# Mutations in a minibinder against a DjlA N-terminal domain-containing protein

The target was a co-chaperone DjlA N-terminal domain-containing protein from Myxococcota.

Target sequence: MNFDPSSLLKNFGAGELRALVETMVLAADADGEFTDDERQQLVASIQGLAKGTEHESALSGEALAKLMASIEQKLASDGRAKRIAIIKDRLVGEGAHQAALGLAIVVTAADGIVRTSERELLFDLAEAFEIDQDTAADMVRQITRG

Starting binder sequence: DKEKRDDAEIILMVVNAARYLYEKAKKSKKDNDPKYIFLRRAASRLFRLFEKLAKKNGLKDLAKEVRKFFDELMN

All structures and binding effects described here, however plausible, were computed rather than measured.

## I10L/Y20E/L49V

The predicted binding outcome for I10L/Y20E/L49V, compared with the starting design, was a large loss. Binder Ile10 had packed against target Phe12 and Ala96, binder Tyr20 against target Ala44, Gln47, Gly48 and Lys51, and binder Leu49 against target Gly102 and Ile143. The candidate could not be placed reliably on the target. Replacing a ring with a charge and shortening a leucine may both have removed useful nonpolar surface.

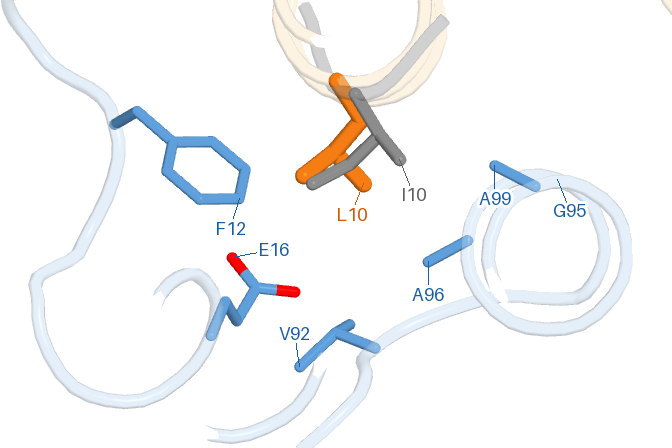
I10L overlaid on the earlier pose near target Phe12 and Ala96, with the old side chain gray, the new one orange and target residues blue. These views use one predicted model apiece and draw its polar contacts as dashes; some don't hold up in repeat predictions, and the text doesn't count them.

## L21R/F38W/E65K

Introduced into the running best, L21R/F38W/E65K produced a large predicted loss in binding. Binder Leu21 had rested on target Ala44 and Ser45, and binder Phe38 on target Gln41 and Ala110, while binder Glu65 had no consistent partner. The modelled binding mode became uncertain. A long, charged arginine or a bulky tryptophan may have fitted poorly, but their effects could not be separated.

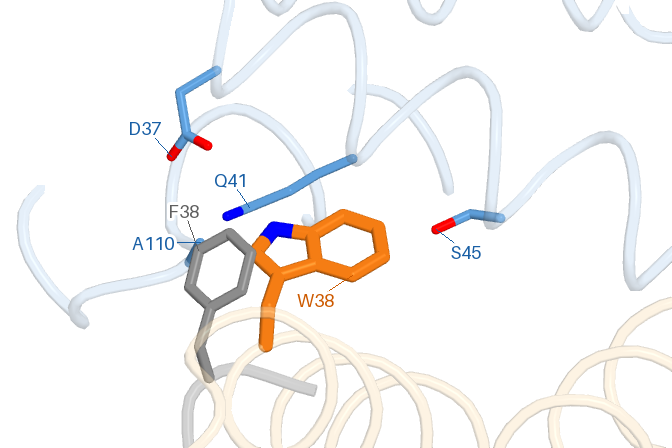
F38W with target Asp37, Gln41, Ser45 and Ala110.

## V14Y/L49N/V66I

V14Y/L49N/V66I appeared strongly detrimental to predicted binding. The binder's Val14, Leu49 and Val66 had lain against the target's Leu103, Gly102/Ile143 and Phe3, respectively. No dependable complex emerged. Tyrosine may have crowded the space beside target Leu103, and asparagine would have brought a polar amide to a nonpolar patch.

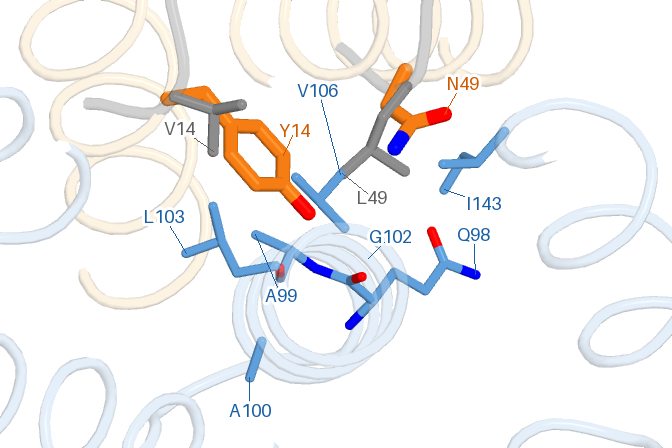
L49N and V14Y overlaid on the earlier pose near target Gly102, Leu103 and Ile143.

## I10L/V14F/N16F

Against the running best, the computed outcome for I10L/V14F/N16F was a large loss. Besides altering the binder side chains facing target Phe12, Ala96 and Leu103, it replaced binder Asn16, which had hydrogen-bonded to the backbone of target Gly48 and Lys51. The new arrangement was too uncertain to assign contacts. Phenylalanine has no side-chain group to make those bonds, and the added bulk on the first helix may also have mattered.

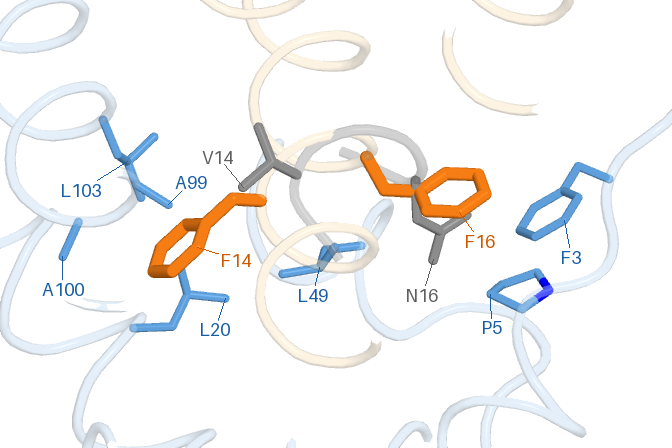
N16F and V14F with target Pro5, Leu20, Leu49 and Leu103.

## K2E/L49F

Added to the running best, K2E/L49F lowered predicted binding. Binder Lys2 had made no lasting contact with the target, whereas binder Leu49 had sat against target Gly102 and Ile143. The larger ring was therefore the likelier cause, although the candidate's placement was too doubtful to show it.

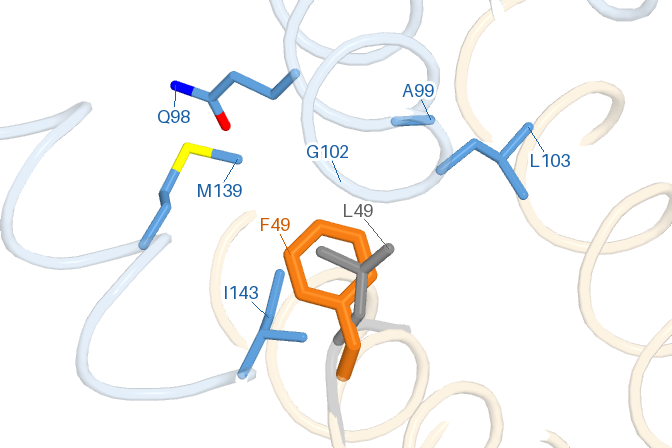
L49F with target Gly102, Leu103, Met139 and Ile143.

## N16L/R19H/F69L

N16L/R19H/F69L appeared highly unfavorable for predicted binding. Leucine, like phenylalanine, could not reproduce the hydrogen bonds from binder Asn16 to the target backbone. Binder Arg19 had only grazed target Asp4 and Ser6, but binder Phe69, on the third helix, had packed against target Met1 and Phe3. With no trustworthy model of the complex, lost hydrogen bonding and reduced aromatic packing both remained possible explanations.

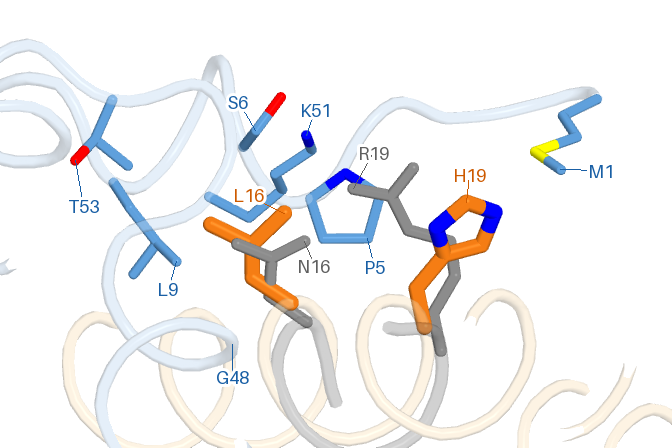
N16L and R19H overlaid on the earlier pose near target Ser6, Leu9, Gly48 and Lys51.

## K2E/F38N/D61E

The predicted binding outcome for K2E/F38N/D61E, relative to the running best, was a gain. Binder positions 2 and 61 had no stable target contacts before or after. Binder Asn38 only brushed target Gln41, giving up the phenylalanine's packing there and on target Ala110. Elsewhere, binder Glu9 gained a hydrogen bond to the backbone of target Asn11, and binder Phe69 reached target Pro5.

The contacts did not clearly explain the gain, though a large ring at binder position 38 seemed dispensable. All three mutations were carried forward.

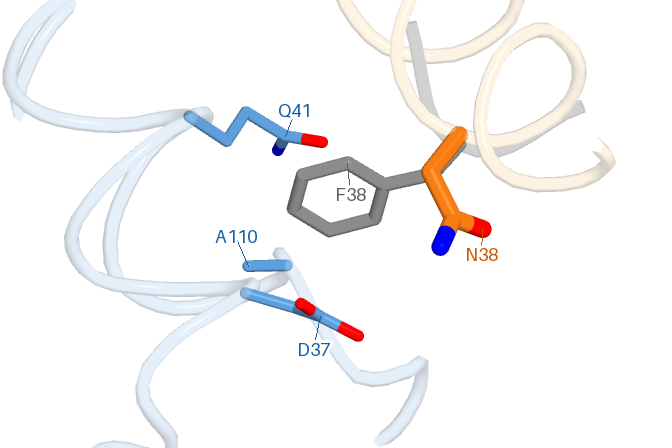
F38N with target Asp37, Gln41 and Ala110.

## S28K/K56Y

Introduced into the running best, S28K/K56Y produced a large predicted gain in binding. Binder position 28 stayed clear of the target. Binder Lys56, on the second helix, had made only marginal contact with target Gln98, whereas Tyr56 packed against target Gln98, Thr135 and Met139 and hydrogen-bonded to target Asp138. Binder Arg5 also gained a salt bridge with target Glu16.

A ring tipped with a hydroxyl plausibly suited this partly polar surface, although K56Y was not tested alone. Both mutations were retained.

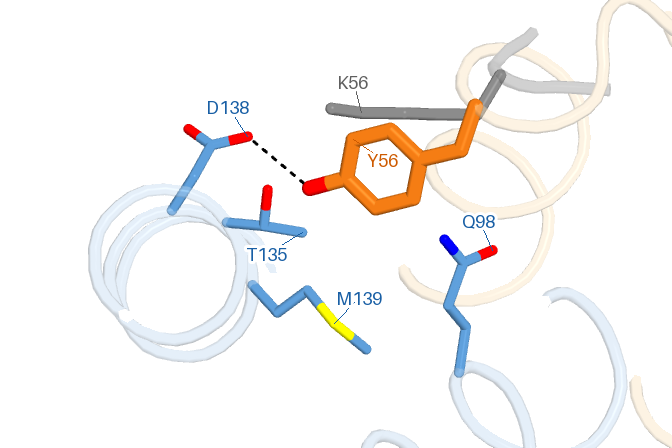
K56Y with target Gln98, Thr135, Asp138 and Met139.

## D7E/I10T/K24V

D7E/I10T/K24V appeared beneficial to predicted binding. Binder Asp7 had hydrogen-bonded to the backbone of target Gly95. The longer Glu7 kept that bond, added one to the backbone of target Glu94 and packed on target Gly93, suggesting that its reach suited the start of this target helix. Binder Thr10 preserved the isoleucine's current contacts with target Leu20 and Ala96, while binder Val24 lost the lysine's contact with target Ala44.

The salt bridge from binder Arg5 disappeared, but binder Ile11 now met target Gly95. This candidate became the running best.

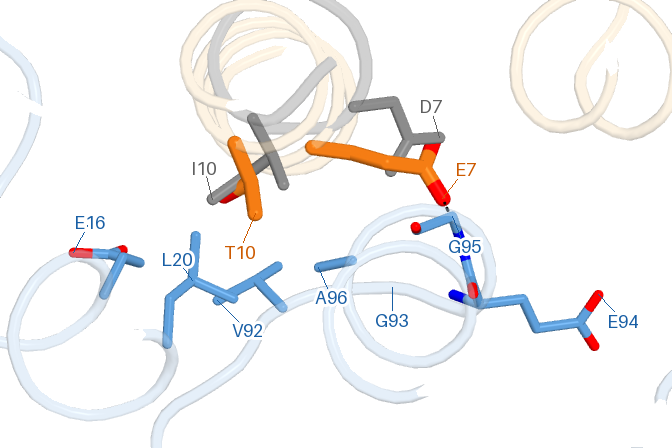
D7E and I10T with target Leu20, Gly93, Glu94, Gly95 and Ala96.

## R5E/D6R/L49F

With the running best as the point of comparison, the modelled outcome for R5E/D6R/L49F was a loss. Binder Glu5 lost a faint contact with target Asn11. Binder Arg6 replaced a like-charge approach to target Glu16 with a salt bridge, but gave up packing on target Val92. Binder Phe49 gained target Ala99 and Met139 while losing target Leu103, and binder Met13 separated from target Leu49.

The ring may have shifted the neighboring packing, consistent with the earlier L49F candidate. The new salt bridge did not secure a net gain.

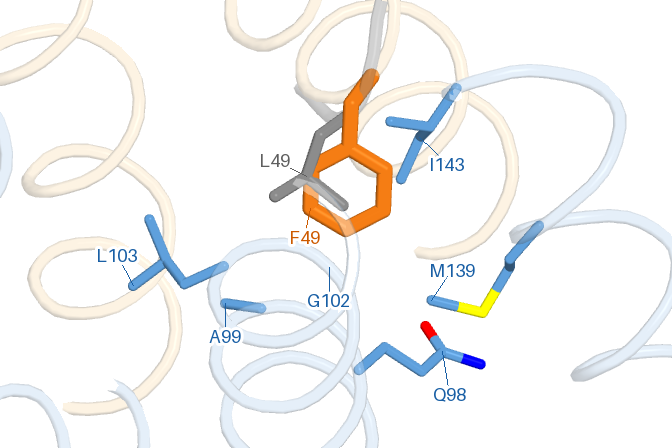
L49F with target Ala99, Gly102, Leu103, Met139 and Ile143.

## L12Y/R48Q

Placed in the running best, L12Y/R48Q caused a large predicted loss in binding. Binder Tyr12 contacted target Leu8 and Leu9, as the leucine had. Binder Gln48 removed a like-charge approach to target Arg145, but also lost the arginine's hydrogen bond to the backbone of target Gln142. That lost bond, or a polar ring against leucines, may have contributed, but the contacts only partly explained so large an effect.

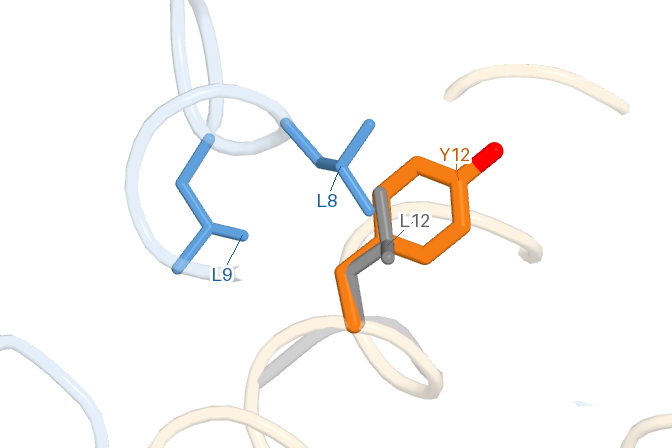
L12Y with target Leu8 and Leu9.

## E7V/R19K/K35E

E7V/R19K/K35E appeared very damaging to predicted binding. Binder Val7 still touched target Gly95 but lost the glutamate's hydrogen bonds to the target backbone. Binder Lys19 did not maintain the arginine's salt bridge with target Asp4. Binder Glu35 lost the lysine's salt bridge with target Asp37 and hydrogen bond to target Gln40, and was probably repelled by the aspartate. Each mutation thus removed a polar link, and any could have contributed.

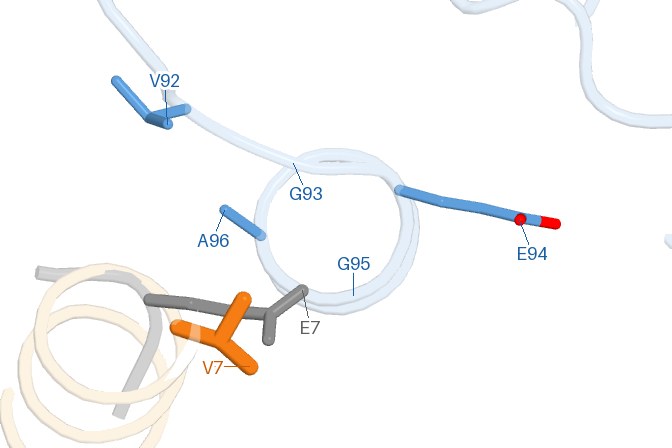
E7V with target Gly93, Glu94 and Gly95.

## R45N/E65F

The expected binding outcome for R45N/E65F, set against the running best, was a large loss. Binder Arg45 had hydrogen-bonded to the backbone of target Ala109, whereas the shorter Asn45 bonded to the backbone of target Gln142, Ile143 and Arg145. Binder Phe65 extended the glutamate's packing on target Phe3 to target Met1 and Leu8.

Meanwhile, the binder's Met13, Val15 and Asn16 lost contact with the target's Leu17, Pro5 and Ser6, respectively. The new interactions may have come at the cost of a less well seated first helix.

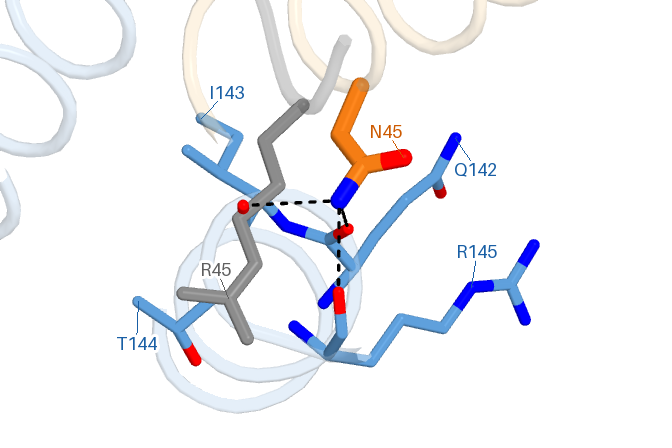
R45N, with the old binder overlaid on the new pose, near target Gln142, Ile143 and Arg145.

## L12M/V15Y/L73K

Introduced into the running best, L12M/V15Y/L73K produced essentially no net change in predicted binding. Binder Met12 kept target Leu8 and Leu9 and added target Pro5. Binder Tyr15 packed on that proline as the valine had, and binder position 73 remained out of contact. Flexible, nonpolar methionine seemed an adequate substitute for leucine, and small gains and losses elsewhere may have cancelled. The mutations were not retained.

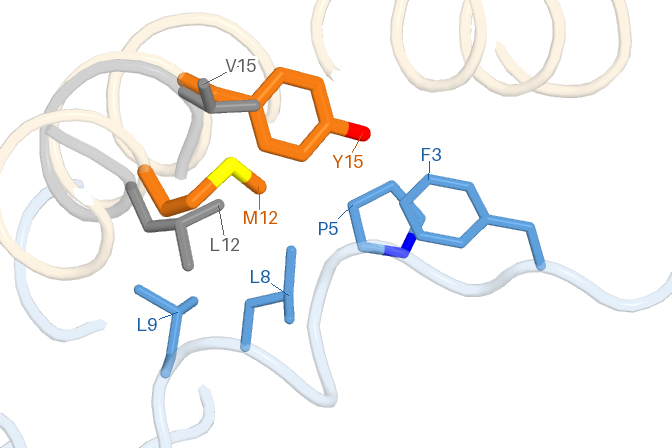
L12M and V15Y with target Pro5, Leu8 and Leu9.

## L39R/L53A/E72R

L39R/L53A/E72R appeared strongly detrimental to modelled binding. Binder Leu39 had packed on target Gln41 and binder Leu53 on target Gln98 and Ala99, while binder Glu72 had scarcely reached target Met1. The candidate had no well-defined position on the target. Alanine may have left a gap in the second helix's packing, although the new arginines could also have been responsible.

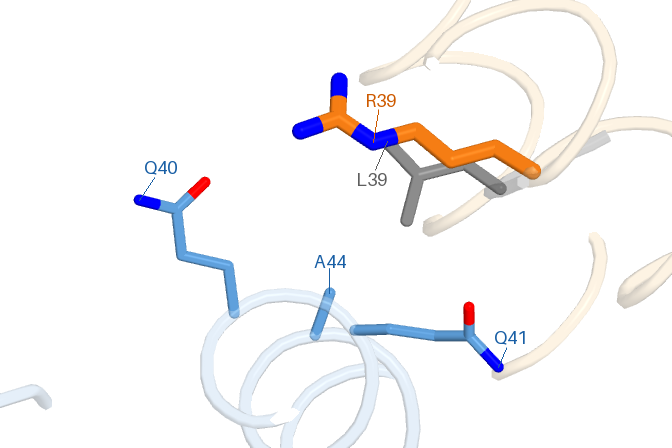
L39R overlaid on the earlier pose near target Gln40, Gln41 and Ala44.

## E7F/E9G/V14I

Compared with the running best, the predicted outcome for E7F/E9G/V14I was a large loss. Binder Phe7, like Val7, touched target Gly95 without hydrogen-bonding to the backbone. Binder Gly9 lost most of the glutamate's packing on target Leu9 and Phe12, and glycine may also have destabilized the helix. Binder Ile14 kept target Leu103 and added target Ala99, but the binder's Thr10 and Ile11 lost the target's Ala96 and Gly95. Together, these changes suggested a loosened first helix.

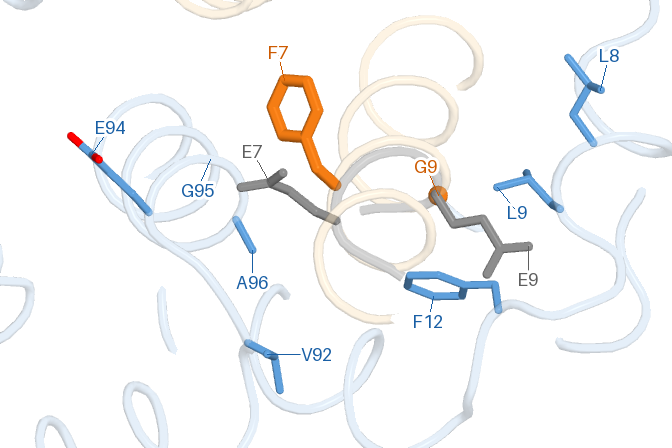
E7F and E9G with target Leu9, Phe12, Glu94 and Gly95.

## The final design and what the predictions favored

The best design combined K2E/F38N/D61E, S28K/K56Y and D7E/I10T/K24V. It was predicted to bind far better than the starting design, with a confidently modelled interface.

Final binder sequence: DEEKRDEAETILMVVNAARYLYEVAKKKKKDNDPKYINLRRAASRLFRLFEKLAKYNGLKELAKEVRKFFDELMN

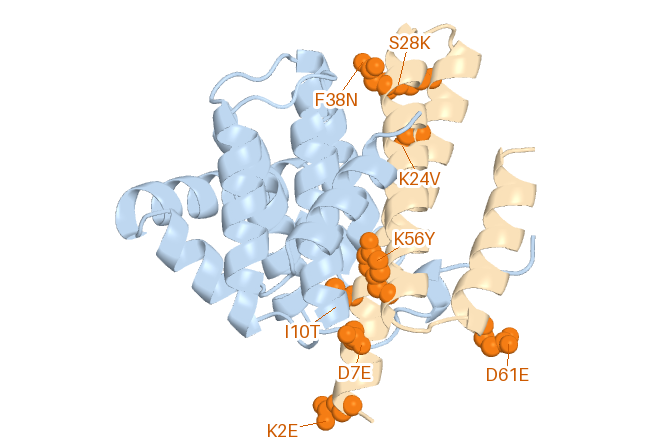
The whole final complex, with the target pale blue, the binder pale orange and side chains that differ from the start shown as orange spheres.

The predictions favored a largely nonpolar core of modestly sized side chains. On the binder's first helix, Leu12 (or methionine) covered target Leu8 and Leu9, Met13 lay among target Leu9, Phe12, Leu17, Leu20 and Leu49, and Val14 met target Leu103. On the second, binder Leu46, Leu49 and Leu53 packed along the target helix from Gln98 to Val106. Aromatic rings suited the margins, with binder Tyr20 near target Gly48, binder Tyr56 between target Gln98 and Met139, and binder Phe69 against the target's N terminus.

Around this core, the predictions favored polar side chains able to reach the target backbone, namely the binder's Glu7, Asn16, Arg45 and Arg48. They also favored the binder's Arg19 and Lys35 opposite the target's Asp4 and Asp37.

Changes to avoid, judging from the predictions, included nonpolar residues at binder positions 7 and 16, larger residues at 14, replacement of the leucine at 49, and an acid at 35. Because mutations always came in groups, these preferences remain inferences, and added contacts alone did not ensure better predicted binding.